A nanobody against a DUF1488 protein

The starting design is a nanobody, an antibody domain with binding loops CDR1, CDR2 and CDR3, set against a DUF1488 domain-containing protein from Pseudomonadota.

Target: MVRRTHTPCAGGHDIPLSFPNGSRSYDPTRRRVRFWGYDSALEITFFVEVDALMPVDPQSEADPESAHAEAIALQAFDEGVARIREVAAAVHARRPAYSHHLTLSDF

Starting design: QVQLVESGGGLVQAGGSLRLSCAASGSISKNNTMGWYRQAPGKQRELVAAITVVEALIYADSVKGRFTISRDNAKNTVYLQMNSLKPGDTAVYYCNLFDAENGRPKQYWGQGTQVTVSS

Predicted structure:
């Protein structure tokens, strides 16, 4: 059943978020990684900022659009995915929405 | 304010080991990124290893397999176990803390500890 409400948790089930696949994508322009969770059948979009994934290198002008920058960001995401999903679920439970931007301070 | 105190540096022969420690004190968020950078004379400072807020471990390619970062969150202390040291590891090692709980991201740096690896 497709839900049209503004609040994703308005469905007929109190099921914790699920993350049935490991899909994620790197956005160098916005400096974040996108991934998805599901509140029952409702897809919830999550973004996690790169500052939460990787240390800042103040003396490097690394190109954020390089394949190297993408590889490091996605590796950090994958290594931290359990913690990232835990925070994503907590943020969504506290303030249900169709999308969330997880910042450094959320962790 | 946050203060970082490094210890464990020194002179060691190639092939030897050292363990660096960095204790953070002051107004520190519960969750933060801590890590180690190094700078050799005439070179840019480079990341060596870090533990991020998402619990990912990041290592420079040049140290993978030889260095191990770990941390004791109760003590706000990070450790760098450096094994199989090479003359090229000679540098000043700096502890870094990246804190998010103060409403804005901010970096803190230690004063550095010298590591010298003799051949």
């Amino acid at each position: 059943m497709v839900r049209r409400t503004h609040t994703p948790c308005a469905g007929g089930h109190d099921i914790p978020l699920s993350f049935p696949n490991g899909s994620r994508s790197y956005d160098p322009t916005r400096r974040r990684v996108r991934f998805w969770g599901y509140d029952s059948a409702l897809e919830i979009t999550f973004f996690v900022e790169v500052d939460a994934l990787m240390p800042v290198d103040p003396q490097s002008e690394a190109d954020p659009e390089s394949a190297h920058a993408e590889a490091i960001a996605l590796q950090a995401f994958d290594e931290g995915v359990a913690r990232i999903r835990e925070v994503a679920a907590a943020v969504h439970a506290r303030r249900p929405a169709y999308s969330h931007h997880l910042t450094l301070s959320d962790f | 304010q946050v203060q970082l105190v490094e210890s464990g540096g020194g002179l060691v022969q190639a092939g030897g080991s050292l363990r660096l420690s960095c204790a953070a004190s002051g107004s520190i968020s519960k969750n933060n990124t801590m890590g180690w950078y190094r700078q050799a004379p005439g070179k840019q400072r480079e990341l060596v290893a870090a533990i991020t807020v998402v619990e990912a471990l990041i290592y420079a390619d040049s140290v993978k397999g030889r260095f191990t970062i770990s941390r004791d969150n109760a003590k706000n202390t990070v450790y760098l176990q450096m094994n199989s040291l090479k003359p090229g590891d000679t540098a000043v090692y700096y502890c870094n803390l990246f804190d998010a709980e103060n409403g804005r991201p901010k970096q803190y740096w230690g004063q550095g500890t010298q590591v010298t690896v003799s051949s």

Numbering is sequential along each chain, with no antibody scheme. No binder here has been made or tested, and all structures and binding effects are computed.

The binder's Thr33, Leu47 and Ala50 surround Pro55 in a target loop, while its framework meets target residues Val56 to Gln59. CDR2 lies along the target helix bearing Ala76, Glu79 and Gly80. CDR3 covers target Leu104 and Ser105, and the binder's Asn31 hydrogen-bonds to the backbone of target Phe107. Each round mutates the running best and is compared with it.

Problem: What follows from changing asparagine 31 to serine in CDR1 and isoleucine 58 to leucine in CDR2?

Solution: Predicted affinity increases, and both mutations are kept. Ser31 preserves the hydrogen bond to target Phe107 but no longer packs against it. Leu58, branched farther from the backbone than isoleucine, still touches target Ala76 and also reaches Met54. That hydrophobic contact may help, but neither mutation can be credited alone.

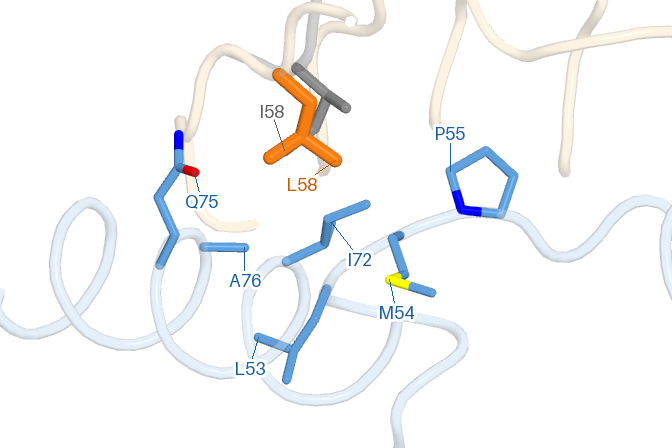
Isoleucine 58 to leucine near target Met54 and Ala76, with the old side chain gray, the new one orange and target residues blue. Each close-up shows one of several predicted models, with close polar atoms joined by dashes; only those that persist from model to model count as bonds in the text.

Problem: How does phenylalanine 98 to asparagine, in CDR3, fare?

Solution: It is predicted to weaken binding and is dropped. The phenyl ring rests against target Asp51 and Leu104, which the smaller, polar asparagine only grazes. The site probably needs a broad side chain to fill it.

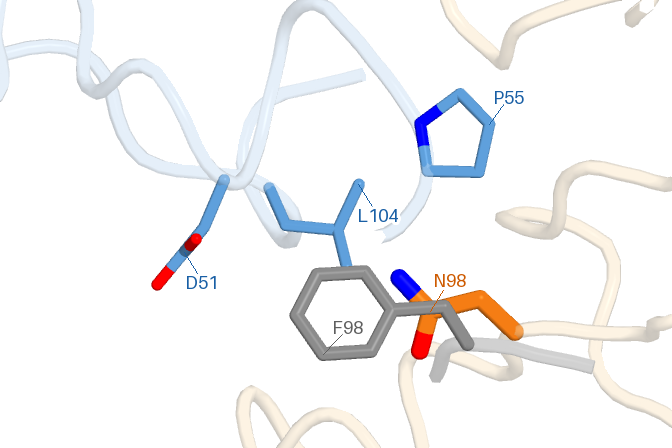
Phenylalanine 98 to asparagine, with target Asp51, Pro55 and Leu104.

Problem: What about threonine 33 to leucine, in CDR1?

Solution: Predicted affinity decreases sharply, so threonine stays. Leucine extends the packing from target Pro55 to Met54 and Leu104, but the binder loses hydrogen bonds to target Phe107 and Glu79. A purely nonpolar side chain may fit poorly here, however much it touches.

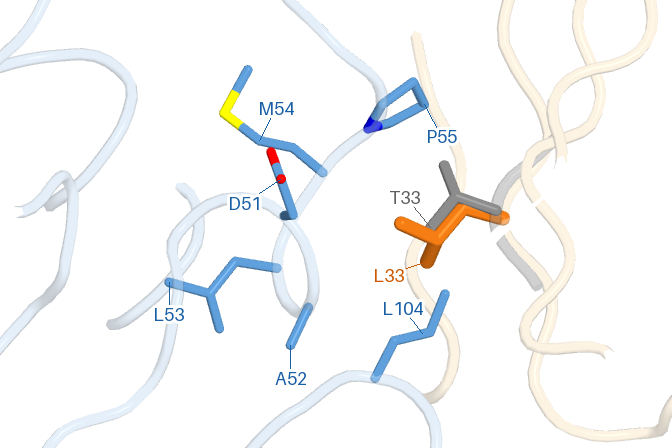
Threonine 33 to leucine, with target Met54, Pro55 and Leu104.

Problem: Does aspartate 99 to phenylalanine, in CDR3, make a difference?

Solution: The mutation is computed to be favorable and joins the running best. Both side chains merely brush target Leu104, so the contacts do not explain the gain. Removing a negative charge might suit this acidic part of the target.

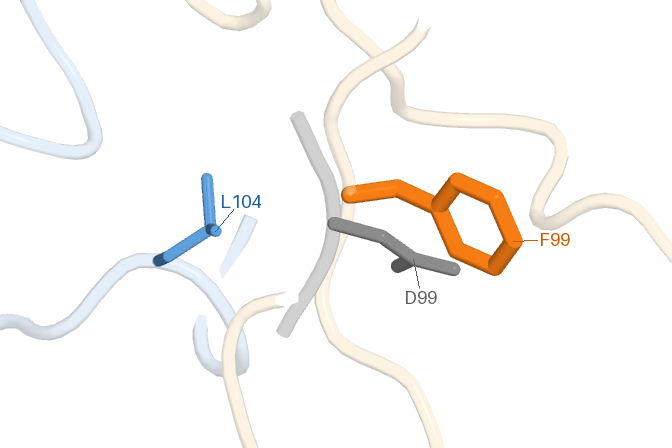
Aspartate 99 to phenylalanine, with target Leu104.

Problem: Next door, what does alanine 100 to tyrosine do?

Solution: It is predicted to weaken binding greatly and is set aside. Alanine sits against target Leu104 and Ser105. Tyrosine keeps Leu104 and hydrogen-bonds to target Asp51, but leaves Ser105, while the binder's Phe98 loses its contact with Asp51. The large ring may crowd its neighbors.

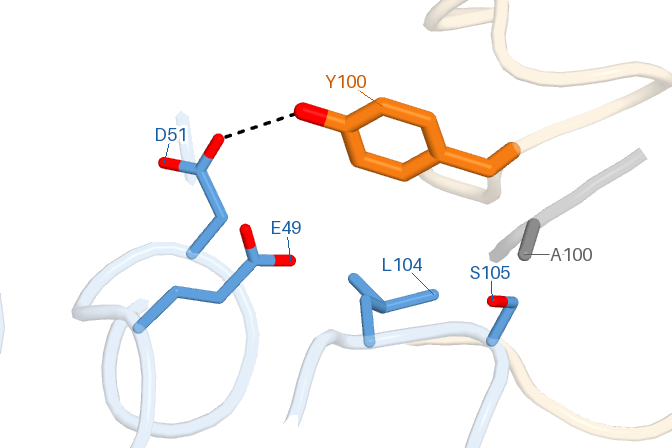
Alanine 100 to tyrosine, with target Asp51, Leu104 and Ser105.

Problem: What happens on changing phenylalanine 98 to proline?

Solution: This is computed to be highly unfavorable, and Phe98 remains. Proline touches target Pro55 instead of Asp51 and Leu104. The binder shifts on the target, and its Arg45 loses a salt bridge to target Asp57. Proline removes the aromatic surface and restricts the backbone, and either could contribute.

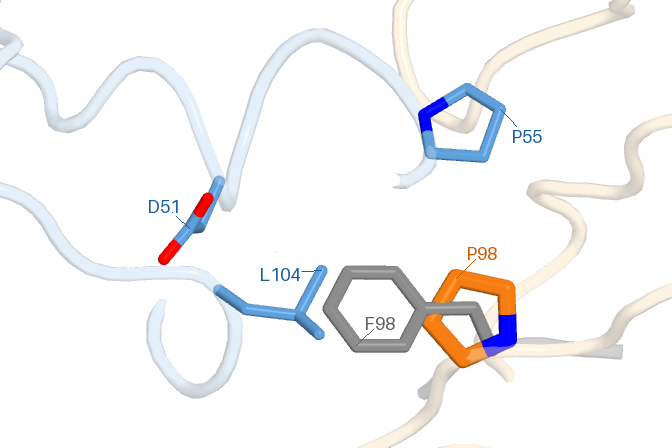
Phenylalanine 98 to proline, with target Asp51, Pro55 and Leu104.

Problem: How does threonine 33 to histidine compare?

Solution: Predicted affinity increases, and His33 is carried forward. Where threonine only packs against target Pro55, histidine lies against Leu53, Met54 and Pro55 and hydrogen-bonds to the backbone of Asp51 and Met54. Its flat ring with two nitrogens appears to supply both packing and polar partners, whereas leucine offers packing alone.

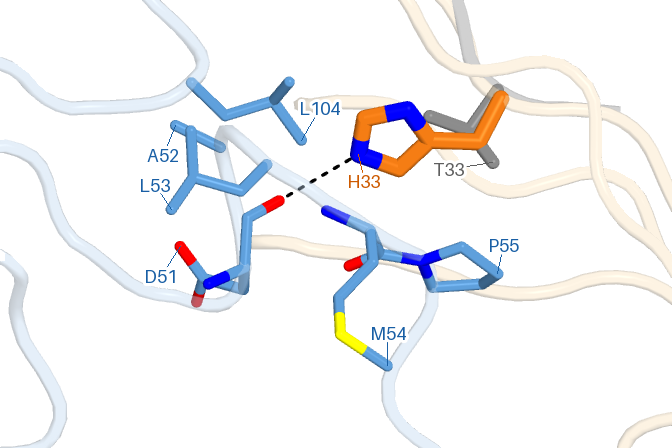
Threonine 33 to histidine, with target Asp51, Leu53, Met54 and Pro55.

Problem: What comes of pairing histidine 33 to glutamine with phenylalanine 98 to tyrosine?

Solution: The pair is predicted to weaken binding, and neither is kept. Gln33 loses histidine's backbone hydrogen bonds and touches only target Pro55. Tyr98 picks up a bond to the backbone of target Asp51 but gives up Pro55. The exchange seems a poor one, though this round cannot divide the cost between the mutations.

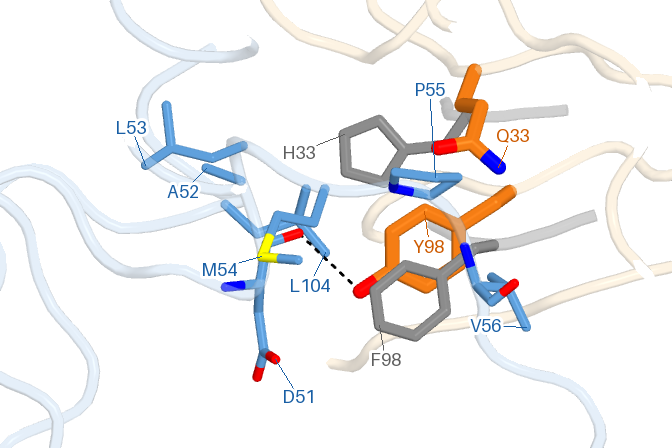
Histidine 33 to glutamine and phenylalanine 98 to tyrosine, with target Asp51, Met54, Pro55 and Leu104.

Problem: And histidine 33 to asparagine, on its own?

Solution: Predicted affinity decreases, so histidine stays. Asparagine retains the hydrogen bond to target Asp51, but loses the one to Met54 and the packing along Leu53 to Pro55. A small amide seems to do only part of the ring's job.

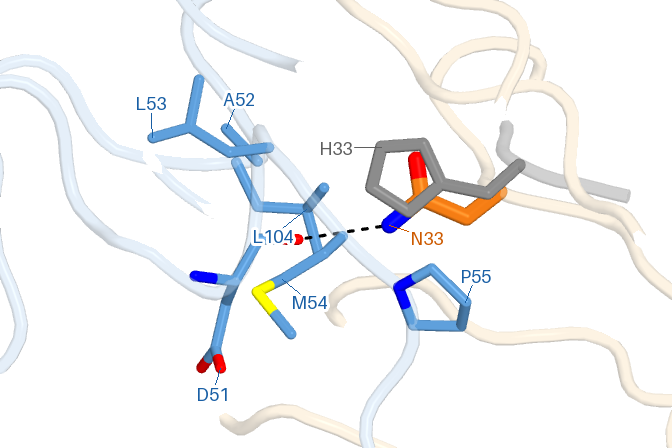
Histidine 33 to asparagine, with target Asp51, Leu53, Met54 and Pro55.

Problem: What is the effect of glycine 103 to valine, in CDR3?

Solution: Predicted affinity is essentially unchanged, and the running best stands. Glycine just skims target Ser105, and valine finds no lasting contact. Added hydrophobic surface presumably earns nothing without a partner.

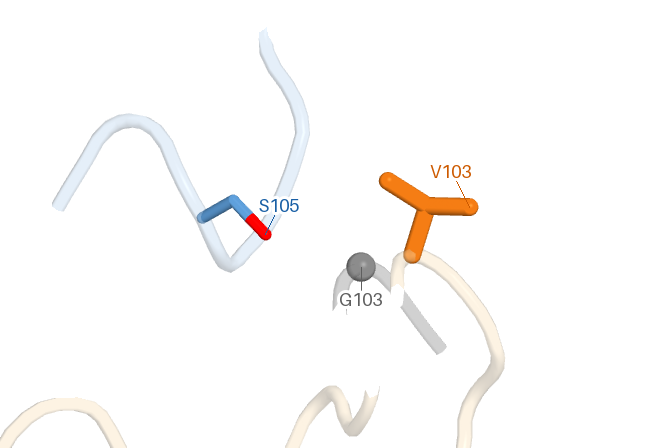
Glycine 103 to valine, with target Ser105.

Problem: What if we change alanine 56 to proline, in CDR2, along with phenylalanine 99 to tyrosine?

Solution: Together they are computed to be strongly unfavorable and are discarded. Pro56 keeps alanine's contact with target Glu79 but loses Ala76, while residue 99 still hardly meets the target. The binder's His33 also loses its bond to target Met54. Proline may distort CDR2, but its effect is not isolated.

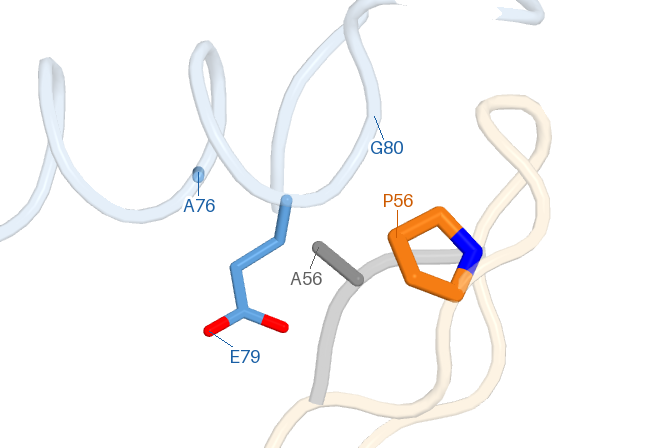
Alanine 56 to proline, with target Ala76, Glu79 and Gly80.

Problem: Where does alanine 100 to phenylalanine lead?

Solution: Predicted affinity decreases steeply, and alanine is retained. Phenylalanine keeps target Leu104, loses Ser105 and cannot hydrogen-bond to Asp51. The binder's Phe98 also parts from target Val56. As with tyrosine, a six-membered ring may be too bulky here.

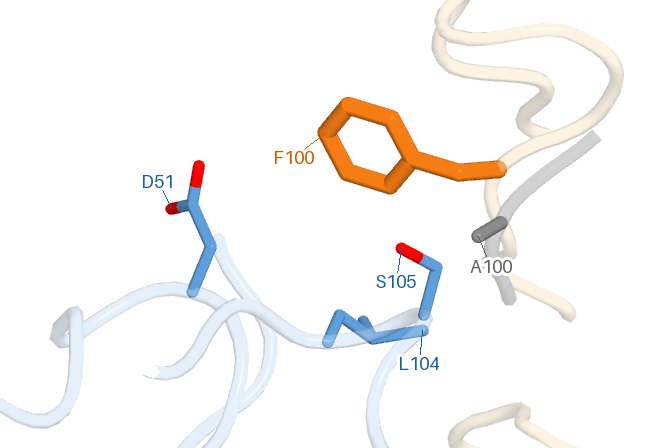
Alanine 100 to phenylalanine, with target Asp51, Leu104 and Ser105.

Problem: How do valine 54 to serine, in CDR2, and phenylalanine 98 to tryptophan fare together?

Solution: Predicted binding is about the same, and the pair is not adopted. Ser54 holds target Gly80 and Arg83 but lets go of Ile84 and Phe107. Trp98 holds target Asp51 and Val56 but loses Pro55 and Leu104. Both mutations may be tolerated, or their effects may cancel.

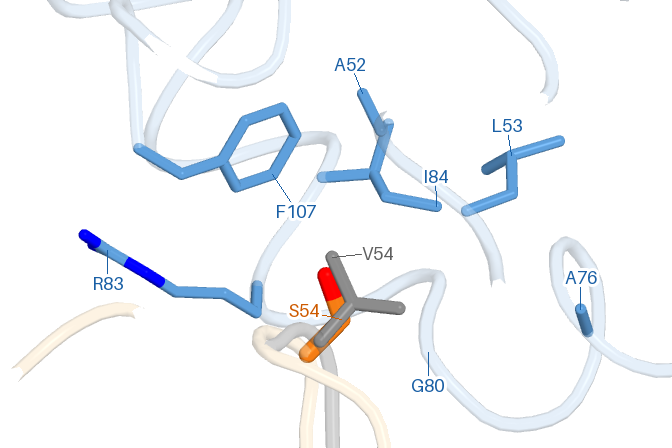
Valine 54 to serine, with target Gly80, Arg83, Ile84 and Phe107.

Problem: What should we expect from alanine 56 to glutamate?

Solution: It is predicted to weaken binding severely and is rejected. Alanine fits against target Ala76 and Glu79. Glutamate trades Ala76 for Gly80 and brings its negative charge close to that of Glu79, so repulsion is a likely cause.

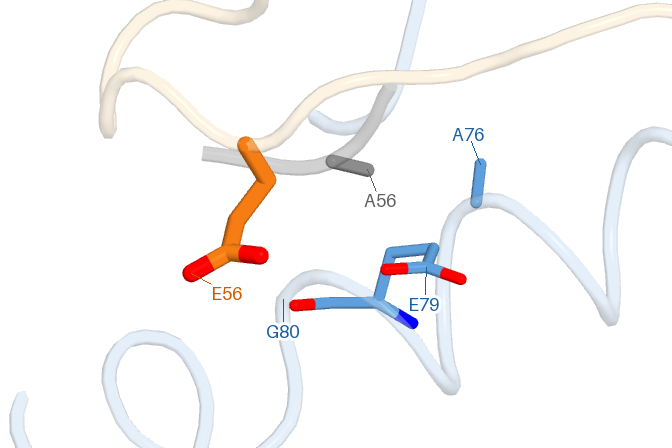
Alanine 56 to glutamate, with target Ala76, Glu79 and Gly80.

Problem: What does alanine 100 to histidine bring?

Solution: It is predicted to strengthen binding and enters the running best. Histidine keeps target Leu104, leaves Ser105 and hydrogen-bonds to Asp51. The binder's Tyr37 gains a bond to the backbone of target Val56, although Ser31 loses its bond to target Phe107 and Arg45 its salt bridge. Tyrosine at position 100 also bonds to Asp51, so that bond alone is not enough. Histidine's smaller ring may make it with less crowding.

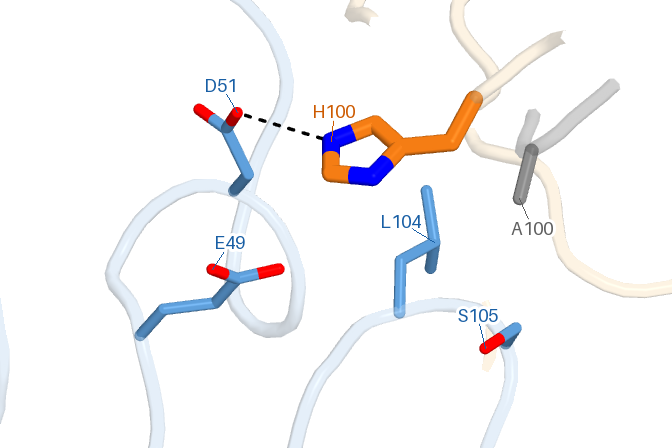
Alanine 100 to histidine, with target Asp51, Leu104 and Ser105.

Problem: What results from histidine 33 to phenylalanine?

Solution: Predicted affinity decreases dramatically, and His33 is kept. Phenylalanine cannot make the bonds to target Asp51 and Met54, and it touches only Pro55, where histidine also meets Leu53, Met54 and Leu104. The ring nitrogens seem to matter, beyond aromatic shape.

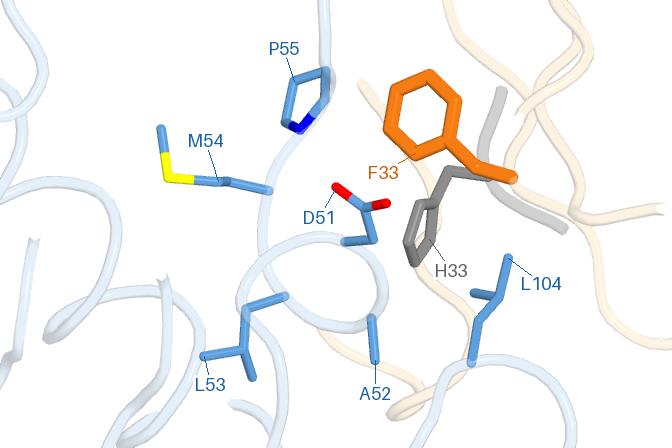
Histidine 33 to phenylalanine, with target Asp51, Met54, Pro55 and Leu104.

Problem: How does histidine 33 to glutamine fare without a partner mutation?

Solution: It is computed to be unfavorable, leaving the running best as it is. Glutamine bonds to the backbone of target Asp51 and touches Leu104, but loses the Met54 bond and the packing along Leu53 to Pro55. Like asparagine, it appears to replace histidine only in part.

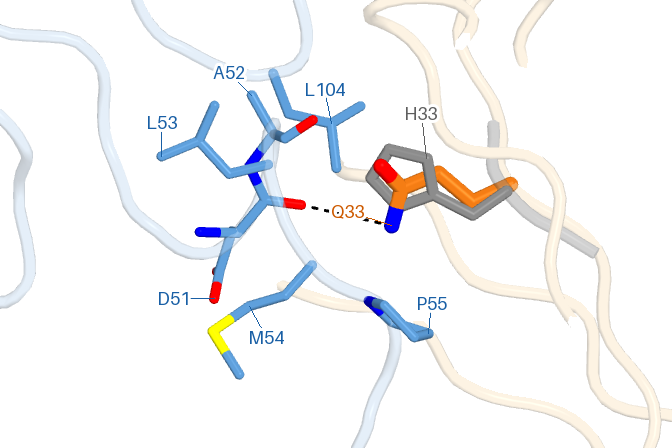
Histidine 33 to glutamine, with target Asp51, Met54, Pro55 and Leu104.

The best design overall carries Ser31, His33, Leu58, Phe99 and His100. It is predicted to bind far more strongly than the starting design, and its interface is modelled with confidence.

Final design: QVQLVESGGGLVQAGGSLRLSCAASGSISKSNHMGWYRQAPGKQRELVAAITVVEALLYADSVKGRFTISRDNAKNTVYLQMNSLKPGDTAVYYCNLFFHENGRPKQYWGQGTQVTVSS

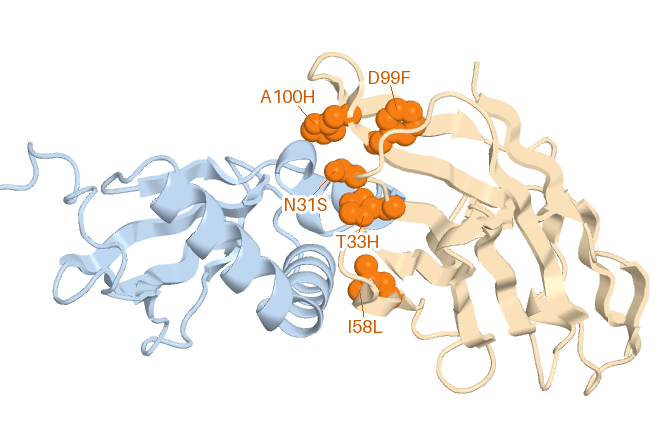
The final complex, with the target pale blue, the binder pale orange and side chains that differ from the start as orange spheres.

What does this target want from a binder? Around target Asp51, the predictions favor compact polar rings: the binder's His33 bonds to the backbone there and packs along the adjoining loop, while His100 bonds to the Asp51 side chain and rests on target Leu104. They favor an aromatic residue at binder position 98, with phenylalanine spanning target Asp51, Pro55, Val56 and Leu104, and the binder's Tyr37 holds the same loop at Val56.

Along the target helix, the favored design keeps a small, uncharged Ala56 beside target Glu79, a backbone bond from Leu57 to that glutamate, and a hydrophobic Leu58 against target Met54, Ile72, Gln75 and Ala76. Phenylalanine is preferred to aspartate at binder position 99, despite scant contact.

In the binder, the predictions argue against leucine or phenylalanine at 33 and, less strongly, amides there. They also disfavor asparagine or proline at 98, tyrosine or phenylalanine at 100, and a negative charge at 56.